Target, a YopX protein domain-containing protein: MIPKFRMIDPETNQLKEVFFIDLLRGNVWFDADEEAVGYKLEDVHLMQSTGLHDENKEEVFQDDIVWHDQNEEYGVVEIDEAKFVIRWQNGYSEDLFERIDLLEVVGNIHEHPELLIQPNE

Starting minibinder, 65 residues: SKLLKSKMTIKDFYQEYLRTVEEEGGPPDPEVRQDEDGNYWLIERDENGEALMIIKTPYSPEELQ

Folding the sequences together gives this model.
Amino acid sequence: MIPKFRMIDPETNQLKEVFFIDLLRGNVWFDADEEAVGYKLEDVHLMQSTGLHDENKEEVFQDDIVWHDQNEEYGVVEIDEAKFVIRWQNGYSEDLFERIDLLEVVGNIHEHPELLIQPNE
Amino acid sequence: SKLLKSKMTIKDFYQEYLRTVEEEGGPPDPEVRQDEDGNYWLIERDENGEALMIIKTPYSPEELQ
């Protein structure tokens, strides 16, 4: 499995694909229109690829929001005890590998927090 | 916290990175993987197998050396 990462650019609040992580020096870089942009690791939140793909063959990352069509429910992809799980809104979790081929990635908690918030909250 | 920015191409960035690694004595022989889009991934690990550096590049290892 290739250890792929995404992050949110703190200056634009946009999702960016990481092309370089230096854990020795504590920095991370993404490509912005042919320019390498970097941050200290302590200043950003990294989202790791699960190596799994949803029902539409979209790669699934940590912090992704998934939709279960039959249950009409949103869940969040999390890491729990060294494995990927889906955290459903009632708080229970289950193994991501077991369910992901029946789910659709519809966003992530950083760009689409509204998907997890009821209208009166 | 310190914002890091560089106005250089990804290739120039990789050449700068490789020069730094050589000067500091880092591991010269990364694990190389290729993804479904044809990009190369260079992974340098410590003695315990934990990743130290992970690099995605469109350039083959030969082009970077």
């Amino acid at each position: 499995m290739i250890p792929k990462f995404r992050m949110i650019d703190p200056e634009t609040n946009q999702l960016k694909e990481v092309f370089f992580i230096d854990l020795l020096r504590g920095n991370v870089w993404f490509d912005a229109d042919e320019e390498a942009v970097g941050y200290k690791l302590e200043d950003v939140h990294l989202m790791q690829s699960t190596g799994l793909h949803d029902e539409n063959k979209e790669e699934v990352f940590q912090d992704d929001i998934v939709w279960h069509d039959q249950n009409e429910e949103y869940g969040v992809v999390e890491i729990d005890e060294a494995k990927f799980v889906i955290r459903w809104q009632n708080g229970y979790s289950e193994d991501l590998f077991e369910r992901i081929d029946l789910l659709e990635v519809v966003g992530n908690i950083h760009e689409h927090p509204e998907l997890l918030i009821q209208p009166n909250e | 916290s310190k914002l890091l920015k560089s106005k250089m191409t990804i290739k120039d960035f990789y050449q700068e990175y490789l020069r730094t690694v050589e000067e500091e004595g880092g591991p010269p022989d990364p694990e190389v993987r290729q993804d479904e889009d044809g990009n190369y991934w260079l992974i340098e690990r410590d003695e315990n197998g934990e990743a130290l550096m992970i690099i995605k590049t469109p350039y083959s290892p030969e082009e970077l050396q």

The site is mostly β-strand, and the binder pairs with it in two places. Binder Leu4 and Ser6 make backbone hydrogen bonds to target Gly38 and Ala36, while binder Leu52, Ile54 and Lys56 do the same with target Leu23, Ile21 and Phe19. The binder's helix lays Phe13 against an aromatic patch formed by target Phe19, Phe20 and Trp29, and its middle strands cover the target's N-terminal loop.

All structures and outcomes here are model predictions, and none has been checked by experiment. Each variant is made from and compared with the reference, the best design so far.

Variant I55V+K56H has a predicted affinity about level with the reference. In the binder's fourth strand, the smaller Val55 still rests on target Phe20. His56 keeps the backbone bond to target Phe19, but trades packing on that ring and a salt bridge with target Glu17 for contact with target Lys4. The salt bridge appears replaceable, though neither mutation is kept.

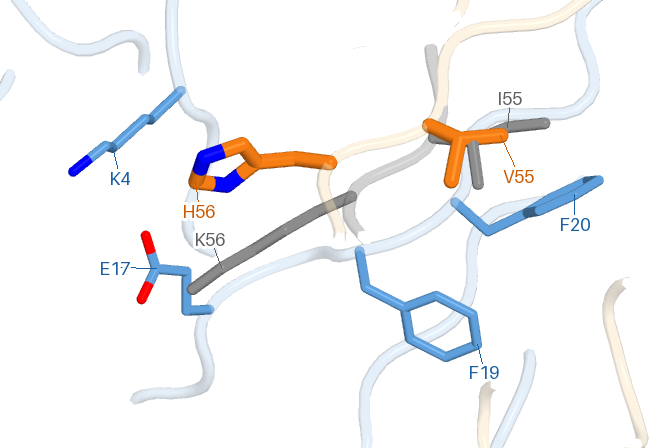
K56H and I55V beside target Lys4, Glu17, Phe19 and Phe20, with old side chains gray, new ones orange and target residues blue. Only one of the repeated predictions is pictured each time, with dashes for its possible hydrogen bonds; the text follows the consensus of the predictions, so the two can differ.

After S1N, the binder is expected to bind about as before. Neither serine nor asparagine at the binder's N-terminus makes a lasting contact, so this polar swap probably has little to act on. Ser1 stays.

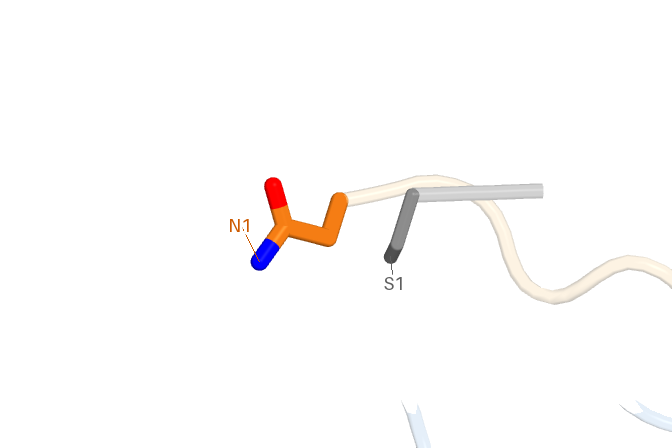
S1N, with the old binder overlaid on the new pose and no target residue near enough to draw.

Variant I54F gives a predicted affinity loss. This fourth-strand position retains its contact with target Pro3 and its backbone bond to target Ile21, and the ring adds packing against that isoleucine. The contacts do not explain the loss, but they show that more contact need not mean a better design.

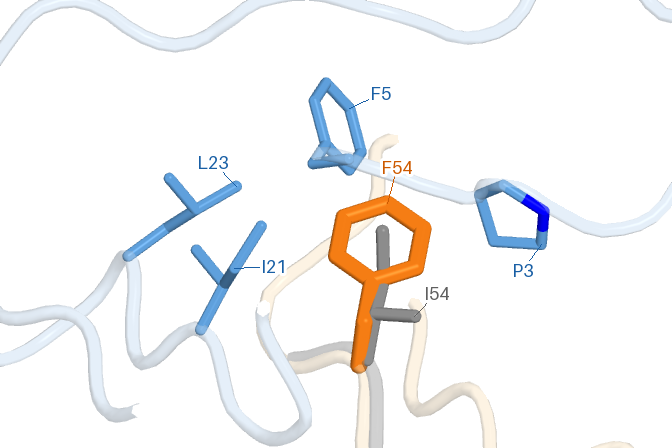
I54F among target Pro3, Phe5, Ile21 and Leu23.

With G26L+A51I, the binder is predicted to hold the target far more tightly, and this becomes the reference. Both mutations are in binder loops. Position 26 has no persistent target contact before or after, and Ile51 only grazes target Leu23, as alanine does.

The new contacts lie elsewhere: binder Leu4 meets target Lys40, binder Ile10 meets target Glu35, and binder Thr20 hydrogen-bonds to target Arg25. Replacing a flexible glycine and a small alanine with larger hydrophobic residues may steady the binder's loops, but the effect cannot be assigned to either mutation alone.

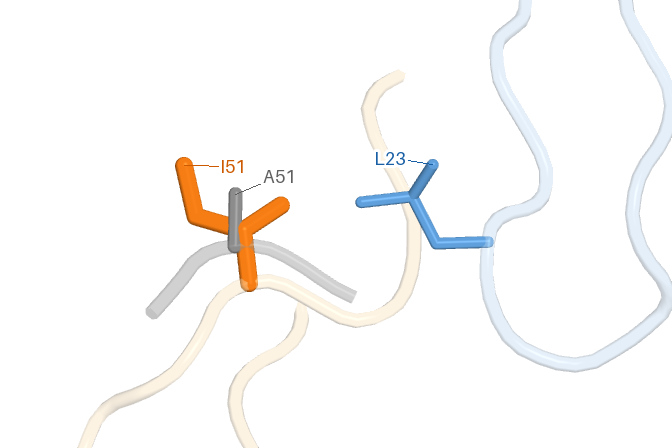
A51I next to target Leu23.

The S1Y+D35L variant is expected to bind worse and is dropped. In the new reference, binder Ser1 hydrogen-bonds to target Glu11, whereas tyrosine merely brushes target Asp43. In the second strand, Leu35 loses the aspartate's faint contact with target Ile2. Despite new contacts around the first strand, binder Ile10 comes off target Phe19 and Asp31, and binder Arg33 off target Ile2. Either mutation could be responsible.

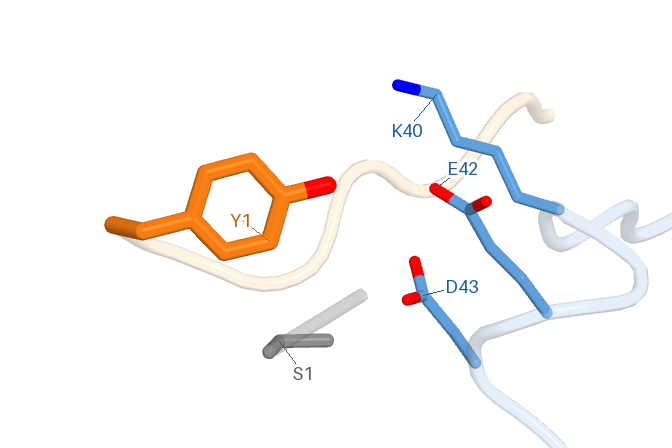
S1Y near target Lys40, Glu42 and Asp43, with the old binder overlaid on the new pose.

Variant K2L+L3Y roughly matches the reference in computed affinity and is not kept. In the binder's N-terminal loop, position 2 stays at the fringe of the interface. Tyr3 preserves the leucine's packing on target Tyr39 and also reaches target Glu11. That addition may be offset by a lost backbone bond between binder Ile10 and target Glu34.

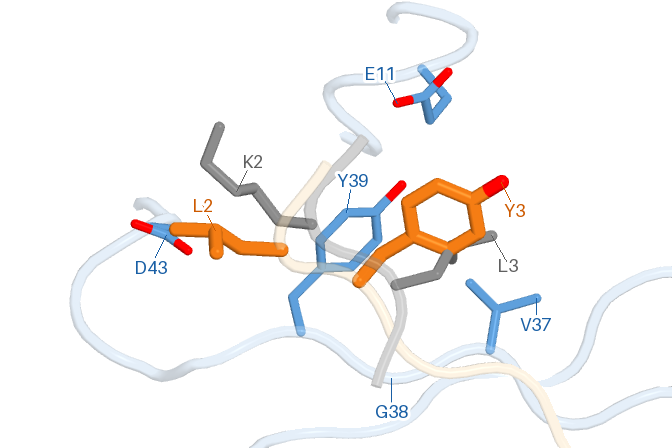
L3Y and K2L with target Glu11, Val37, Gly38, Tyr39 and Asp43.

After Y14F+L52Y, the binder is predicted to bind more loosely. Without its hydroxyl, helix residue 14 no longer holds against target Phe19. Tyr52 lies against target Leu24 but loses the backbone bond to it, keeping the one to target Leu23. Binder Thr20 and Glu23 also let go of target Arg25. The cost could come from the helix, the strand pairing or both.

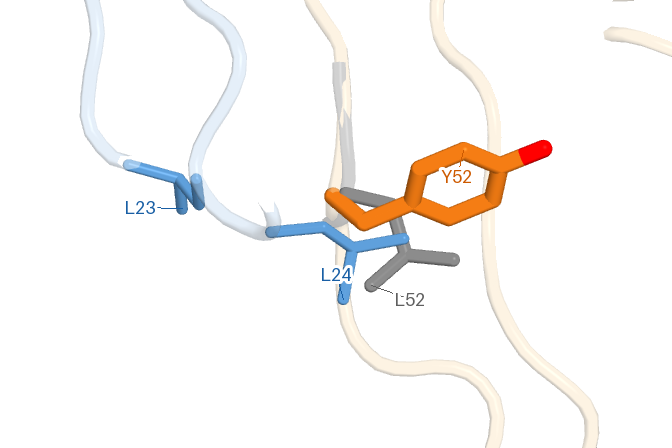
L52Y beside target Leu23 and Leu24.

Variant V21A brings a predicted affinity gain and becomes the reference. Valine at this helix position has no stable target contact, and alanine only skims target Leu24. Farther away, binder Lys5 gains a salt bridge with target Glu35 and binder Leu3 meets target Val37, while some contacts go, including a backbone bond from binder Met8 to target Ala36. The benefit is probably indirect, perhaps because a smaller side chain that favors helices lets the binder settle differently.

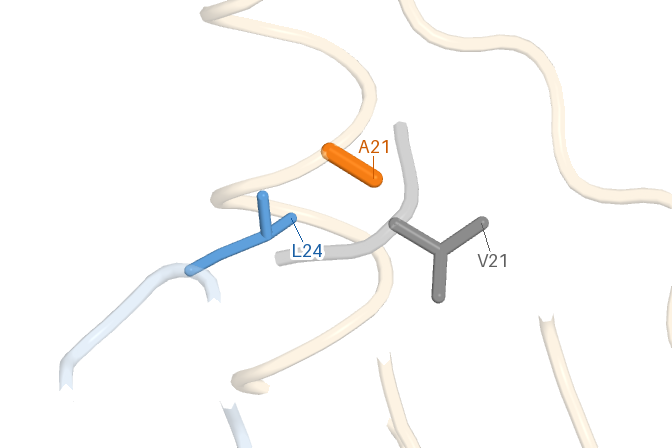
V21A near target Leu24, with the old binder overlaid on the new pose.

As for S6T, the modelled binding is about the same as the reference's, so serine stays. Both residues sit against target Trp29 and make the backbone bond to target Ala36. This first-strand position seems to have room for an extra methyl group without profiting from it.

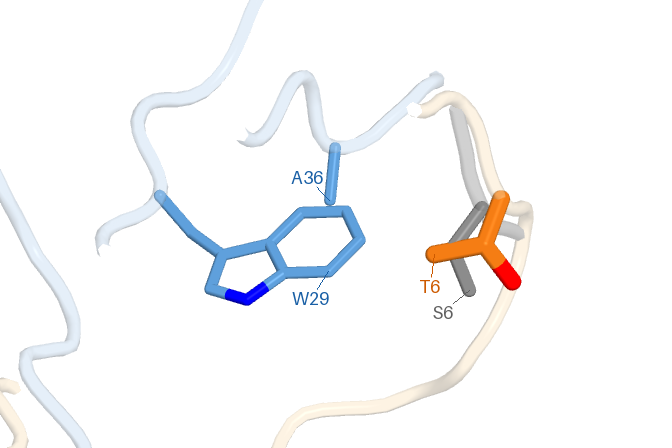
S6T with target Trp29 and Ala36.

The S6F+T20Q variant is one to drop, with weaker predicted binding. Phe6 spreads over target Trp29, Gly38, Tyr39 and Lys40, and its backbone bond moves from target Ala36 to Gly38. The pose shifts, and binder Leu4 loses both target Trp29 and its own bond to target Gly38. On the helix, Gln20 hydrogen-bonds to target Arg25 but lacks the threonine's contact with target Leu24. The bulky ring may push the first strand out of register, although T20Q could contribute to the loss.

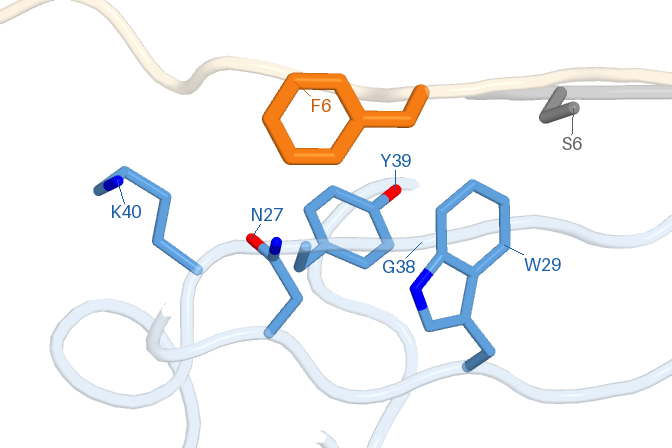
S6F among target Asn27, Trp29, Gly38, Tyr39 and Lys40, with the old binder overlaid on the new pose.

Variant S1N+R33V leaves predicted affinity essentially unchanged and is not carried forward. Asn1 gives up the contact that serine now makes with target Asp43, and the salt bridge from binder Lys5 to target Glu35 disappears. In the second strand, Val33 touches target Ile2 as arginine does, suggesting that this contact needs nonpolar surface more than charge.

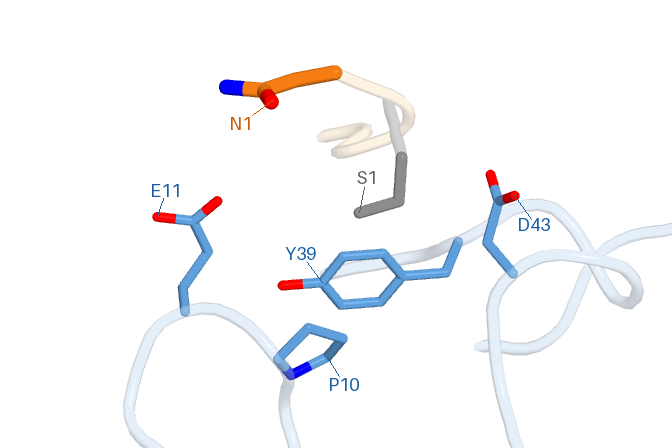
S1N with target Pro10, Glu11, Tyr39 and Asp43.

After S6V+K56V, the binder is expected to bind much more loosely. Val6 keeps the serine's contacts. Val56 keeps the backbone bond to target Phe19 but no longer lies against that residue as the long lysine does. Threonine at 6 and histidine at 56 are tolerated, so lost polarity or reach may matter. Histidine also lacks the Phe19 packing, however, so that contact alone is a poor explanation, and neither valine can be singled out.

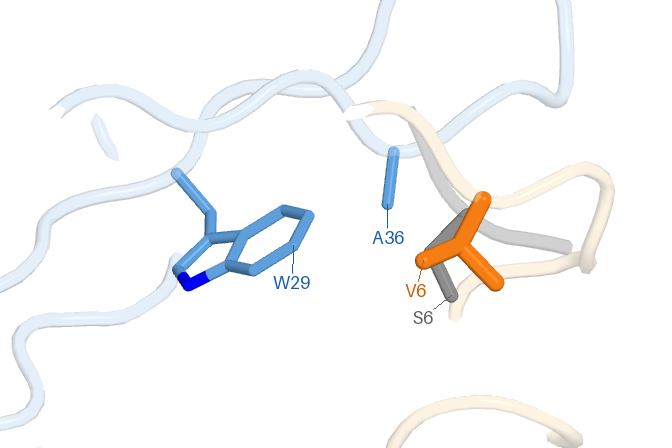
S6V beside target Trp29 and Ala36.

Variant E16T+D35P gives a large predicted affinity loss. Thr16, short and uncharged, loses the helix's salt bridge to target Arg25. Pro35 makes firmer contact with target Ile2, but proline has no backbone NH and often distorts a strand. Both are plausible causes, and the earlier replacement of binder Asp35 also belongs to a losing pair.

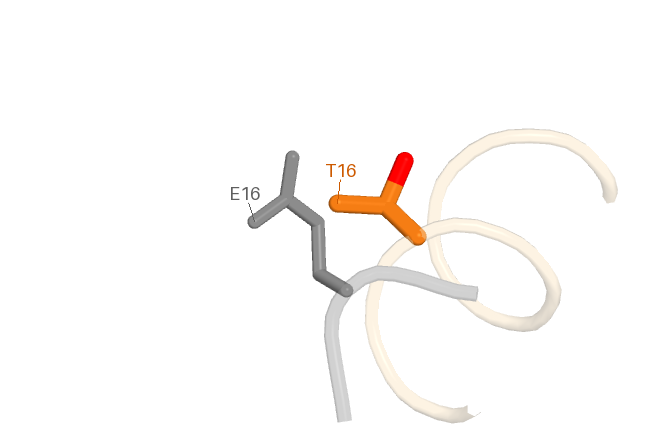
E16T, with the old binder overlaid on the new pose and no target residue within drawing range.

With I43Y+I54Y, the binder is expected to bind much like the reference, which stays in place. In the third strand, Tyr43 adds a hydrogen bond to the backbone of target Pro3. Tyr54 contacts target Lys4, Phe5, Val18, Phe19 and Ile21, and hydrogen-bonds to the backbone of target Phe5 and Val18. Those bonds may help a ring fit where phenylalanine fares poorly, or Tyr43 may compensate. Losses elsewhere, including the bridge from binder Glu16 to target Arg25, could cancel the gains.

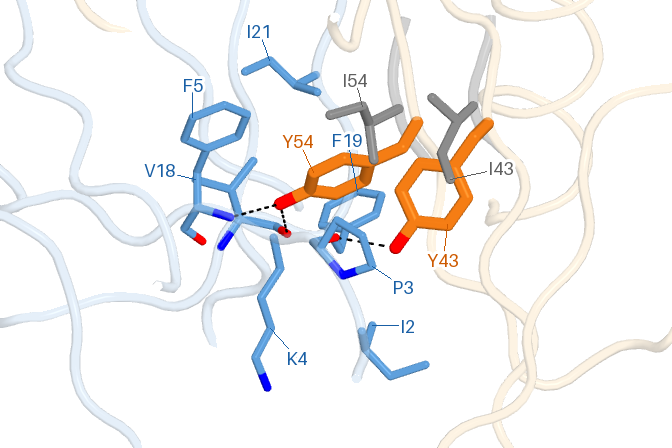
I54Y and I43Y among target Ile2, Pro3, Lys4, Phe5, Val18, Phe19 and Ile21.

The L4E variant is discarded, as it is predicted to bind far worse. In the first strand, leucine covers target Trp29 and Gly38 and pairs with the latter's backbone. Glutamate abandons all of this for a salt bridge with target Lys40, and the pose shifts. A carboxylate is a poor partner for an aromatic face, and the new ion pair apparently cannot replace the hydrophobic anchor.

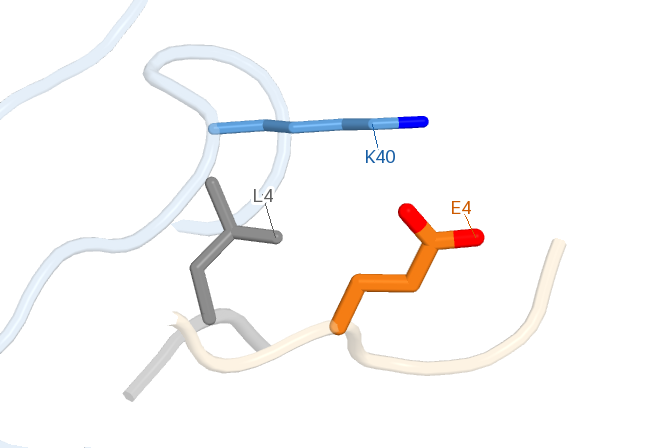
L4E with target Lys40, with the old binder overlaid on the new pose.

Variant E16W sharply decreases computed affinity relative to the reference. The helix exchanges its salt bridge with target Arg25 for tryptophan packing on target Phe20. The pose moves, pulling binder Leu4 off target Trp29 and breaking its bond to target Gly38. Since I43Y+I54Y loses the same bridge at no net cost, while gaining one from binder Glu23, the damage may reflect the bulky ring as well as the missing charge.

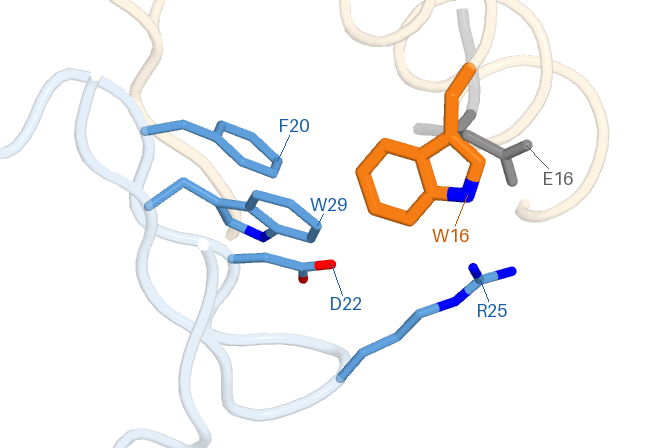
E16W near target Phe20, Asp22, Arg25 and Trp29, with the old binder overlaid on the new pose.

The best design overall is V21A+G26L+A51I, which has a confidently modelled interface and is predicted to bind far better than the start: SKLLKSKMTIKDFYQEYLRTAEEEGLPPDPEVRQDEDGNYWLIERDENGEILMIIKTPYSPEELQ

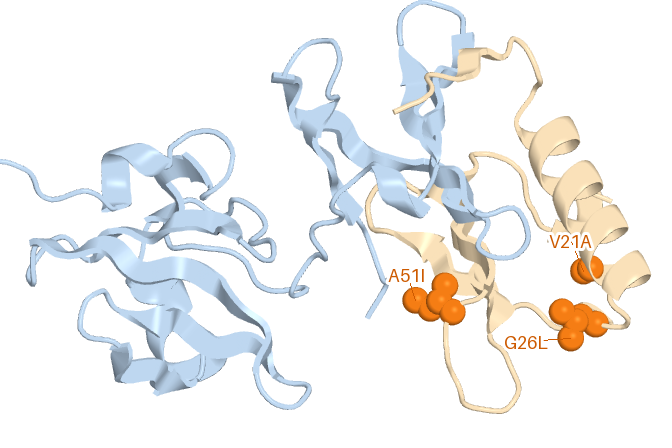
The whole final complex, with the target pale blue, the binder pale orange and side chains that differ from the start as orange spheres.

Against this target, the predictions favor keeping both backbone pairings in register: binder Leu4 and Ser6 with target Gly38 and Ala36, and binder Leu52, Ile54 and Lys56 with target Leu23, Ile21 and Phe19. They also favor hydrophobic cover for the target's aromatic patch, supplied by binder Leu4, Ile10, Phe13, Met53 and Ile55, and for its N-terminal loop, supplied by binder Trp41, Ile43, Ile51 and Ile54. Binder position 6 suits a small hydroxyl-bearing residue, position 16 a glutamate facing target Arg25, and position 56 lysine or possibly histidine.

Around that core, the favored binder residues are alanine at 21 and the hydrophobic pair Leu26 and Ile51, which in the final model rest on target Leu24 and Pro3. The predictions argue against an acid at binder position 4, tryptophan at 16 and phenylalanine at 54. Evidence from paired mutations also suggests caution with a large ring at 6, valines at 6 and 56, Y14F with L52Y, and replacing Asp35. Extra contacts seem to be worth little when they displace the strand pairing.